# Fitting an antibody to alpha-ribazole phosphatase

How does an antibody cover a surface that is both greasy and charged? That was the problem posed by this site on alpha-ribazole phosphatase from Ohtaekwangia. Tryptophans and methionines, which benefit from being shielded from water, lay alongside acidic and basic groups, which are costly to bury without a partner.

Here was the target: MEIYVIRHTTPDVAKGVCYGHSDIPVTHAFEEEVRSILSKIPQHIQIIYTSPLERCARLAAAIAAQSNVHIITDDRLKELNFGDWEMQRWDTIEQTALMRWMDNYEEECCPNGESYLQLVSRVKNFLEAIATSDHQTIAVVTHGGVIKSMKALIDKISLKDAMAYQSAYGEIIRFQV

And here was the starting antibody Fv: VH: QVQLVQSGAEVKKPGSSVKVSCKASGGTFSNSIVSWVRQAPGQGLEWMGWIVPNSGLTNYAQKFQGRVIITADESSNTAYMELNSLKSEDTAVYYCAKRPLLEYFDNIPHYSFKDEIWGQGTMVTVSS VL: DIVLTQTPLSLPVSLGDQASISCRSSQSLLNGFGNSYLHWYLQKPGQSPKLLIYKASNRASGVPDRFSGSGSGTDFTLKISRVEAEDLGVYFCSQSRLLKPYTFGAGTKLELK

Here is the predicted structure of the unmutated complex.
Amino acid sequence: MEIYVIRHTTPDVAKGVCYGHSDIPVTHAFEEEVRSILSKIPQHIQIIYTSPLERCARLAAAIAAQSNVHIITDDRLKELNFGDWEMQRWDTIEQTALMRWMDNYEEECCPNGESYLQLVSRVKNFLEAIATSDHQTIAVVTHGGVIKSMKALIDKISLKDAMAYQSAYGEIIRFQV
Amino acid sequence: QVQLVQSGAEVKKPGSSVKVSCKASGGTFSNSIVSWVRQAPGQGLEWMGWIVPNSGLTNYAQKFQGRVIITADESSNTAYMELNSLKSEDTAVYYCAKRPLLEYFDNIPHYSFKDEIWGQGTMVTVSS
Amino acid sequence: DIVLTQTPLSLPVSLGDQASISCRSSQSLLNGFGNSYLHWYLQKPGQSPKLLIYKASNRASGVPDRFSGSGSGTDFTLKISRVEAEDLGVYFCSQSRLLKPYTFGAGTKLELK
């Protein structure tokens, strides 16, 4: 099974604002970014899975229109839930809690949010669910944290090593499963 | 360009206190962390503690816990280190160092180190 | 506390030599974002320490490319490909893991033979 994972387009949010589950709109450059992504999408995609968040779902819709394929929305493909920190500036978050999280992101949950181990767990469940599919070539439109989780799970590397990976907006990453 | 300017050299008697200042010139302490490091003559570097000026959050080396007080005044862009109950072994050059606290990749915060700057040092001599 | 062990403590060189300094940490300096919070400083006589390398391998602004850092987790190396006169002094490694006391290695004196 081939999985083409696409990171969403540039979100319309100020630098230094925390967001994950928050539904952030796309920028004015969306249509230009989409055209670039569509020129690189493989012709043989059979189905698209997408995060329900607008920055992913709008891109998935454009890919589906070009490829004439079904979209399945899946909540397991959302970015990390930062809980109470969502939509706050990182530099206004209580600093002992922030420093504790930054030192041990794997196990520390943001207040009323997720840890990275919990994110990896729901991405693992997603990968297990699609492994029973008859489809040979799948597209997944998702977020940076999910891509890092997929690298850890599929490439069988530590989460710490996977967290060093930085994807560009609109980047397409191919996995062979 | 940001510079850190420290207060001048001091000569102190055992049992007294010293308060060294560190002022940022050409910049601010916003989004910053300020460390205090000392160096006895002919010796290595010894970290004393840090402060995050925005919150007043401090962290002290165990050796100095109870003797050191690190403070900051954001309105004057000045950090202070006070060392109490001075002994002759506290004779050293005292440095402040400042770096940005956060930078962002993929909208995730990381600690920033590349813009770290040091003050000129303040010699504190403790002798009877 | 995290202990940093530097070797050697003294490194006599001739100008133009390659130099290599080791720093070993008693605990991993790797955080959850893949950064090793190990830094290298040079202190020339009568001067404040100056940052050379941050996060194991990144050169600070204005640092010549003859300086390189490598390593991850617990074992780190600073290399100078061709020692110049301005490179003489004491080199310190330092760690800055969050919510732990920051520590320095004992220093390595790079000096002419």
């Amino acid at each position: 099974m081939e999985i083409y994972v696409i990171r969403h387009t540039t979100p319309d949010v100020a630098k230094g604002v925390c967001y994950g589950h928050s539904d952030i709109p796309v920028t004015h450059a969306f249509e230009e970014e989409v055209r670039s992504i569509l020129s690189k999408i493989p012709q043989h995609i059979q189905i698209i899975y997408t995060s329900p968040l607008e920055r992913c779902a709008r891109l998935a819709a454009a890919i589906a229109a070009q490829s004439n394929v079904h979209i399945i929305t899946d909540d397991r493909l959302k970015e990390l839930n930062f809980g109470d920190w969502e939509m706050q500036r990182w530099d206004t978050i209580e600093q002992t809690a922030l420093m504790r999280w930054m030192d041990n992101y794997e196990e520390e949950c943001c207040p009323n949010g997720e840890s990275y181990l919990q994110l990896v767990s729901r991405v693992k469940n997603f990968l297990e669910a699609i492994a029973t599919s008859d489809h040979q070539t799948i597209a997944v439109v998702t977020h940076g944290g999910v891509i890092k989780s997929m690298k850890a799970l599929i490439d069988k590397i530590s989460l710490k090593d996977a967290m060093a990976y930085q994807s560009a907006y609109g980047e397409i990453i191919r996995f062979q499963v | 360009q940001v510079q850190l300017v420290q207060s001048g050299a001091e000569v102190k008697k055992p049992g007294s206190s010293v308060k060294v200042s560190c002022k940022a010139s050409g910049g601010t302490f916003s989004n910053s962390i300020v460390s205090w490091v000392r160096q006895a003559p002919g010796q290595g570097l010894e970290w004393m503690g840090w402060i995050v000026p925005n919150s007043g959050l401090t962290n002290y080396a165990q050796k100095f816990q109870g003797r050191v007080i690190i403070t900051a005044d954001e309105s004057s862009n000045t950090a202070y280190m006070e060392l109490n109950s001075l002994k002759s072994e506290d004779t050293a050059v005292y440095y402040c160092a400042k770096r940005p606290l956060l930078e962002y990749f993929d909208n995730i915060p990381h600690y920033s180190f590349k813009d770290e700057i040091w003050g000129q040092g303040t010699m504190v001599t403790v002798s009877s | 506390d995290i202990v940093l062990t530097q070797t050697p403590l003294s490194l006599p060189v001739s100008l133009g030599d390659q130099a290599s300094i080791s720093c070993r940490s008693s605990q991993s300096l790797l955080n959850g974002f893949g950064n090793s919070y190990l830094h290298w400083y040079l202190q020339k006589p009568g001067q404040s320490p100056k940052l050379l390398i941050y996060k194991a391998s990144n050169r600070a602004s204005g640092v010549p490319d003859r300086f390189s850092g490598s390593g991850s987790g617990t074992d780190f190396t600073l290399k100078i490909s061709r020692v110049e006169a301005e490179d003489l002094g004491v080199y310190f490694c330092s760690q800055s893991r969050l919510l732990k006391p920051y520590t320095f290695g004992a220093g390595t004196k790079l000096e002419l033979k």

Every structure and effect that follows is a model's prediction, untested by experiment. A script chose the replacements, making each variant from the best design so far, the parent. Antibody residues carry a VH or VL label, and all others are the target's. Numbering runs sequentially along each chain.

## CDR-L1 and its neighbors

Should VL F33I be adopted, the first prediction ran, the target would be held more tightly. VL Phe33 had rested on Tyr105 and Met163, whereas isoleucine lay along Asn104, Tyr105 and Glu106. The backbone of VL Gly34 also gained a hydrogen bond to Lys160, so the benefit may have come from how the loop settled. This variant became the parent.

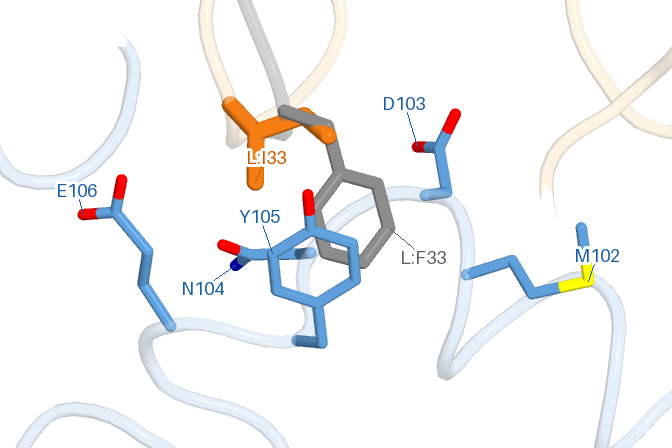
VL F33I near Asn104, Tyr105 and Glu106, with the old side chain gray (overlaid on the new pose), the new one orange and target residues blue. Each close-up shows one of several predicted models, with close polar atoms joined by dashes; the text goes by what most predictions agree on, which may be fewer bonds.

Engineered into the parent, VH L102F/I108E with VL N31Y loosened predicted binding. VH Phe102 traded Trp90 for Leu98, and VL Tyr31 lost asparagine's hydrogen bond to the Asp103 backbone. VH Glu108 left Phe82 to bond with Tyr116 and Lys148, polar contacts that perhaps failed to repay the cost of burying a charge.

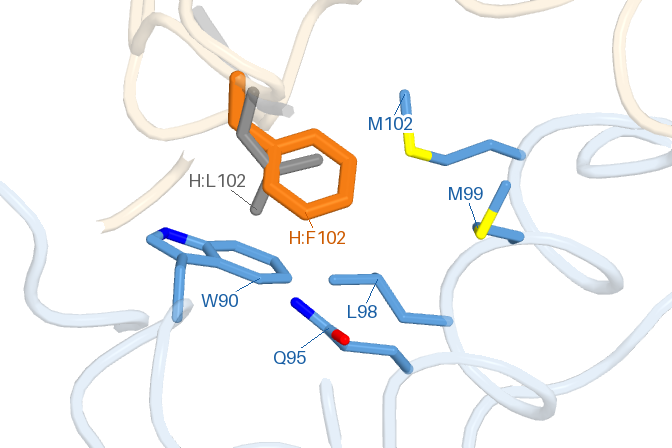
VH L102F beside Trp90, Leu98 and Met102.

Following VH D115N with VL N31Y/I33F, the modelled complex showed roughly unchanged binding, and the parent stayed. VH position 115 made no lasting contact either way. The restored VL Phe33 reached Trp101, Met102, Tyr105 and Met163, possibly offsetting the loop's lost hydrogen bonds to Asp103 and Lys160.

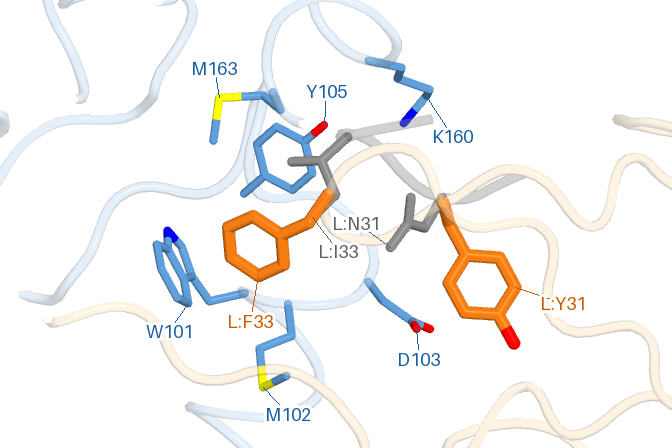
VL N31Y/I33F near Trp101, Asp103, Tyr105 and Met163.

## CDR-H3 and the aromatic patch

Our model estimated that VH I108A with VL N35T/L99F greatly diminished binding. The antibody adopted a different pose, with VL Phe99 against Trp90 and Asp91, and VL Thr35 bonded to Asp103. VH Ala108 still met Phe82, though it may have been too small to anchor the loop as isoleucine had.

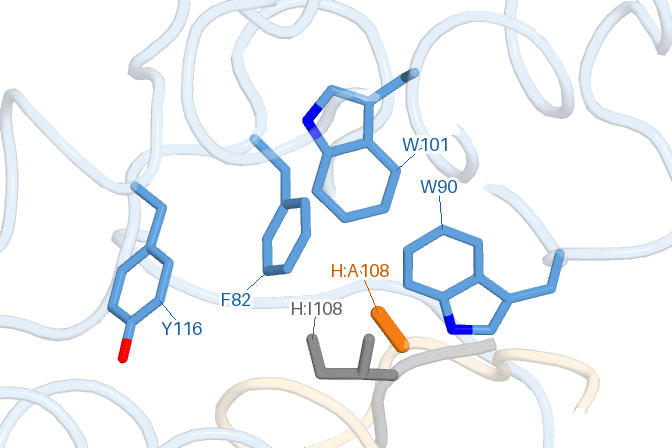
VH I108A among Phe82, Trp90, Trp101 and Tyr116.

With VH Y111F and VL G34Q/L98Y present, the antibody's hold was predicted to loosen. VH Phe111 kept its contacts with Met99 and Met102 but, lacking a hydroxyl, lost the hydrogen bond to the Met99 backbone. VL Gln34 gave up the bond to Lys160, and VL Tyr98 lost contact with Asp103. Any of these could have mattered.

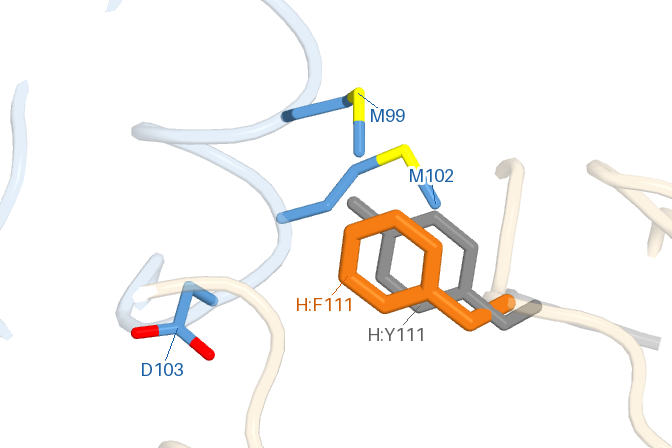
VH Y111F beside Met99, Met102 and Asp103.

Should VH Y104L be adopted, the model indicated, the target would be held far more weakly. Tyrosine had lain against Gly16 and Trp90, while leucine ended up by Trp101, Tyr105 and Met163 in a different pose. In this parent, the ring apparently helped orient the antibody.

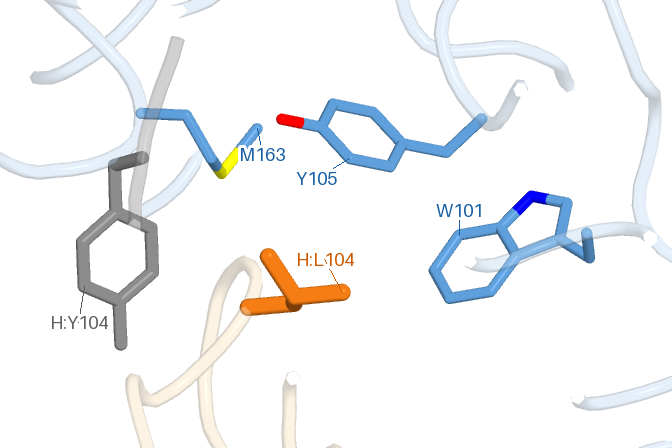
VH Y104L with Trp101, Tyr105 and Met163.

## The edges at Gln95 and Asp103

Built into the parent, VH V52G roughly preserved predicted binding and was not carried forward. Valine's contact with Gln95 nearly vanished, but VH Ser55 and the backbone of VH Pro53 gained hydrogen bonds to that residue, plausibly compensating.

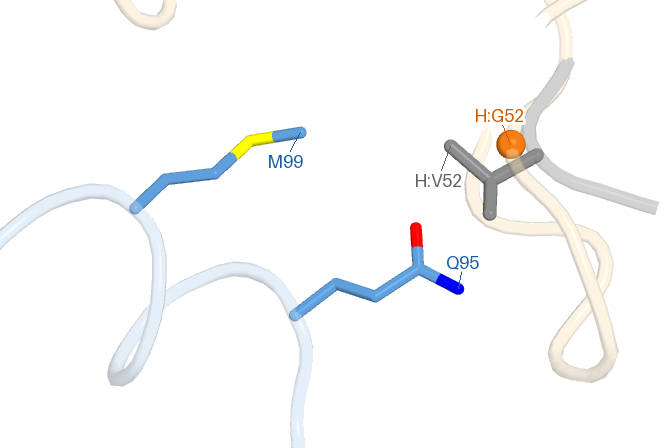
VH V52G near Gln95 and Met99.

Following VL G32V, the complex showed impaired binding in the model. Glycine had formed a backbone-to-backbone hydrogen bond with Asp103. Valine leaned on Asn104 instead, and VH Tyr111 lost its bond to Met99. Glycine can adopt backbone angles that valine resists, and this turn may have needed them.

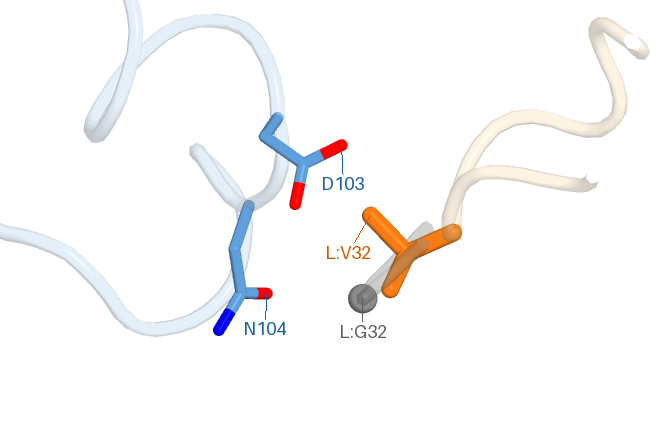
VL G32V beside Asp103 and Asn104.

## The tip of CDR-H3 and its flanks

Our model estimated that VH L101Y/D106E/N107F sharply diminished binding. In the parent, VH Leu101 had only grazed the target, but VH Asp106 had formed salt bridges with Arg7 and Lys148, and VH Asn107 had engaged Tyr19 and Trp90. No reliable pose emerged, so crowding by the larger side chains remained a guess.

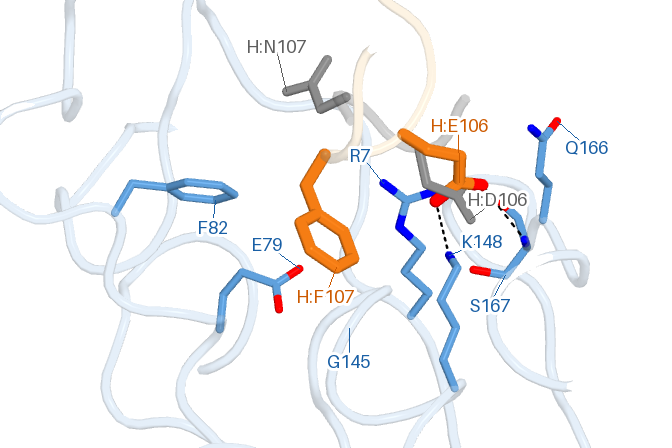
VH D106E/N107F with Arg7, Phe82, Lys148 and Gln166.

With VH P109L present, the hold was expected to loosen greatly. Proline had nestled against Trp90, Trp101 and Met102. Leucine exchanged Trp101 for Leu98, the pose shifted, and VH Ile108 came off Phe82. Proline's compact ring probably both fitted the tryptophans and braced the loop.

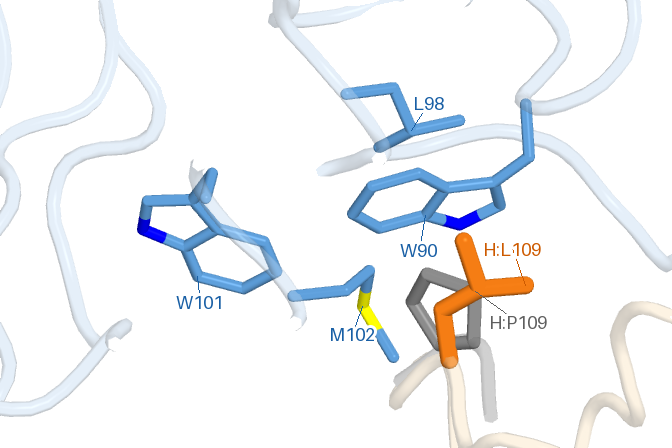
VH P109L among Trp90, Leu98, Trp101 and Met102.

Should VH L101F with VL G32V/L98D be adopted, the target would be held more weakly, by our prediction. VH Phe101 made fuller contact with Gln95 and Met99, but VL Val32 again forfeited the backbone bond to Asp103. VL Asp98 left Met99 and put a negative charge beside Asp103, a likely source of repulsion.

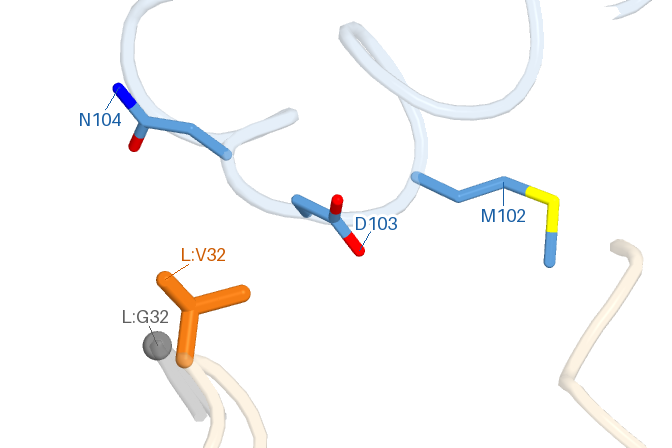
VL G32V near Met102, Asp103 and Asn104.

Engineered into the parent, VH V52H/I108V/Y111G severely loosened computed binding. The original residues had touched Gln95, Phe82 and the Met99–Met102 pair, respectively. The variant could not be placed with confidence, so its contacts offered no explanation, although removing an entire tyrosine ring was plausibly costly.

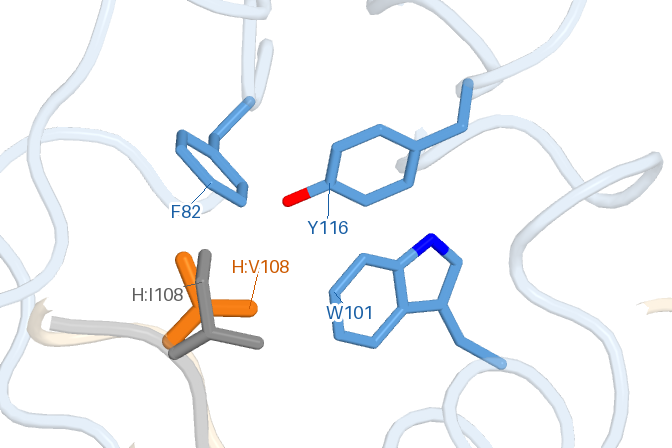
VH I108V with Phe82, Trp101 and Tyr116.

Following VH S55F/F105W/D106T, the modelled complex showed badly impaired binding. VH Phe55 gained packing against Thr92 and Gln95, and VH Trp105 stayed on Gln166. VH Thr106, however, could not keep the salt bridges to Arg7 and Lys148. That loss was the leading suspect, though VH Ile108 also left Phe82.

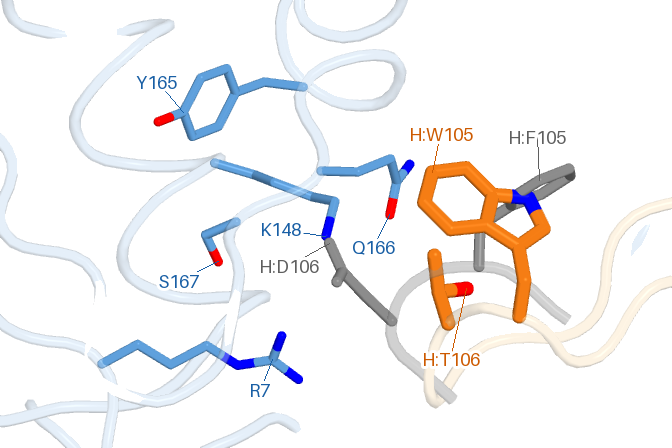
VH F105W/D106T near Arg7, Lys148 and Gln166.

Our model estimated that VH P109T with VL G34N/Y37W greatly diminished binding. The replacements removed the proline that met both tryptophans and the glycine that bonded to Lys160, and enlarged a residue near Asp103. Without a trustworthy pose, the cause remained open.

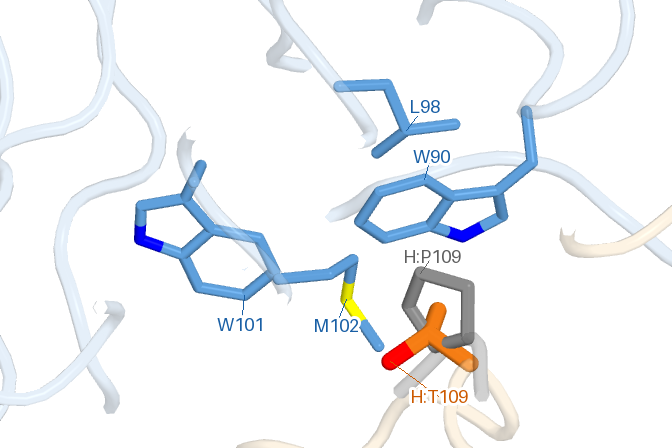
VH P109T with Trp90, Trp101 and Met102.

## CDR-H2 and CDR-H3 along the helical face

Provided VH V52L/L102F/F105H was present, the hold was predicted to tighten. VH Leu52 kept Gln95 and also reached Met99, VH Phe102 exchanged Trp90 for Leu98 while keeping Met102, and VH His105 remained on Gln166. Fuller hydrophobic coverage may have helped, though no single replacement could be credited. This variant became the parent.

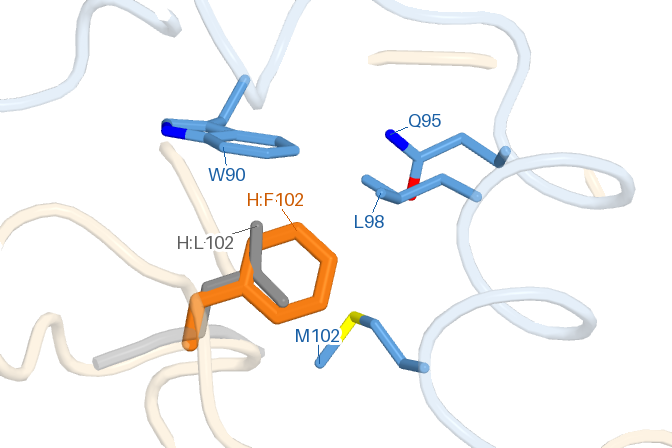
VH L102F among Trp90, Gln95, Leu98 and Met102.

Should VH N54F/Y104L with VL I33F be adopted, the model said, the target would be held more tightly. VH Phe54 covered Thr92 and Gln95, where asparagine had only brushed the surface. VL Phe33 added Asp103, and VH Phe102 gained Trp90 and Asp91, although contacts with Tyr19 and Gln166 and the VL Gly34 bond to Lys160 were lost. VH Leu104, so damaging alone in the earlier parent, now stayed on Trp90, suggesting that its effect depended on its neighbors. All three replacements were carried forward.

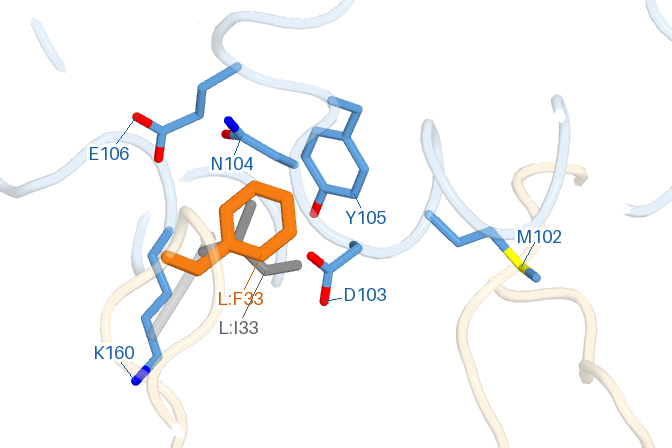
VL I33F along Asp103, Asn104, Tyr105 and Glu106.

## Arg7 and Lys148

Introduced into this parent, VH D106L drastically loosened predicted binding. Leucine touched Arg7, Gln166 and Ser167, but both salt bridges disappeared. VH His110 also left Tyr105, and VL Asn35 lost its bond to Lys160. As a lone replacement, this gave the clearest sign that nonpolar contact could not substitute for a negative charge here.

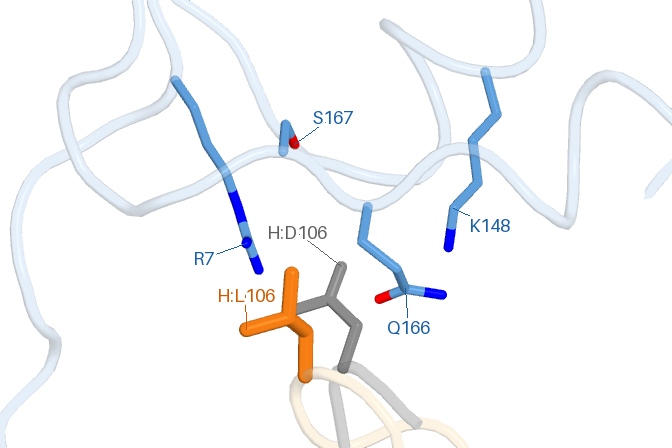
VH D106L beside Arg7, Lys148, Gln166 and Ser167.

## The whole interface

The best design carried VH V52L/N54F/L102F/Y104L/F105H, with VL back at its starting sequence. It had a confidently modelled interface and was predicted to bind far better than the starting antibody.

Its sequence was: VH: QVQLVQSGAEVKKPGSSVKVSCKASGGTFSNSIVSWVRQAPGQGLEWMGWILPFSGLTNYAQKFQGRVIITADESSNTAYMELNSLKSEDTAVYYCAKRPLFELHDNIPHYSFKDEIWGQGTMVTVSS VL: DIVLTQTPLSLPVSLGDQASISCRSSQSLLNGFGNSYLHWYLQKPGQSPKLLIYKASNRASGVPDRFSGSGSGTDFTLKISRVEAEDLGVYFCSQSRLLKPYTFGAGTKLELK

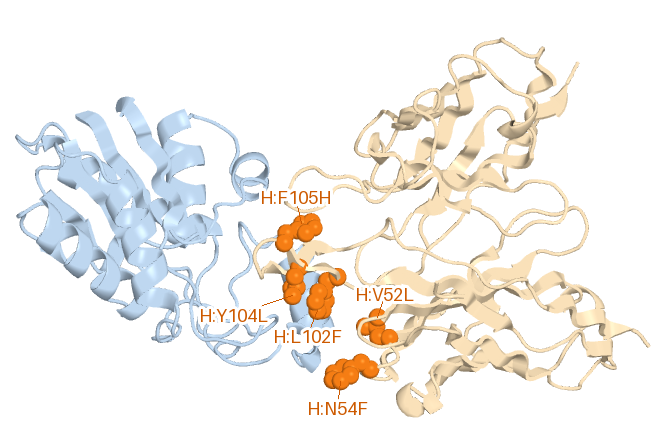
The final complex, with the target pale blue, the antibody pale orange and side chains that differ from the start as orange spheres.

So what did this target want? At the core, the predictions favored a carboxylate at VH Asp106 for Arg7 and Lys148, a branched hydrophobe at VH Ile108 for Phe82, and the rigid ring of VH Pro109 against Trp90 and Trp101. VH Asn107 supplied hydrogen bonds and VH Tyr111 covered the methionines, although these two, like VH Ile108, were only replaced in combinations.

Around that core, the predictions favored larger hydrophobic side chains at VH positions 52, 54 and 102, along the stretch from Trp90 to Met102. They also favored glycine at VL position 32 for its backbone bond to Asp103, while VL position 33 accepted isoleucine or phenylalanine against Tyr105.

They argued against neutralizing VH Asp106, replacing VH Pro109 or VL Gly32 and, less certainly, placing an acid beside Phe82 or Asp103. Leucine at VH position 104 was tolerated only alongside other replacements, so that position was best judged together with its neighbors.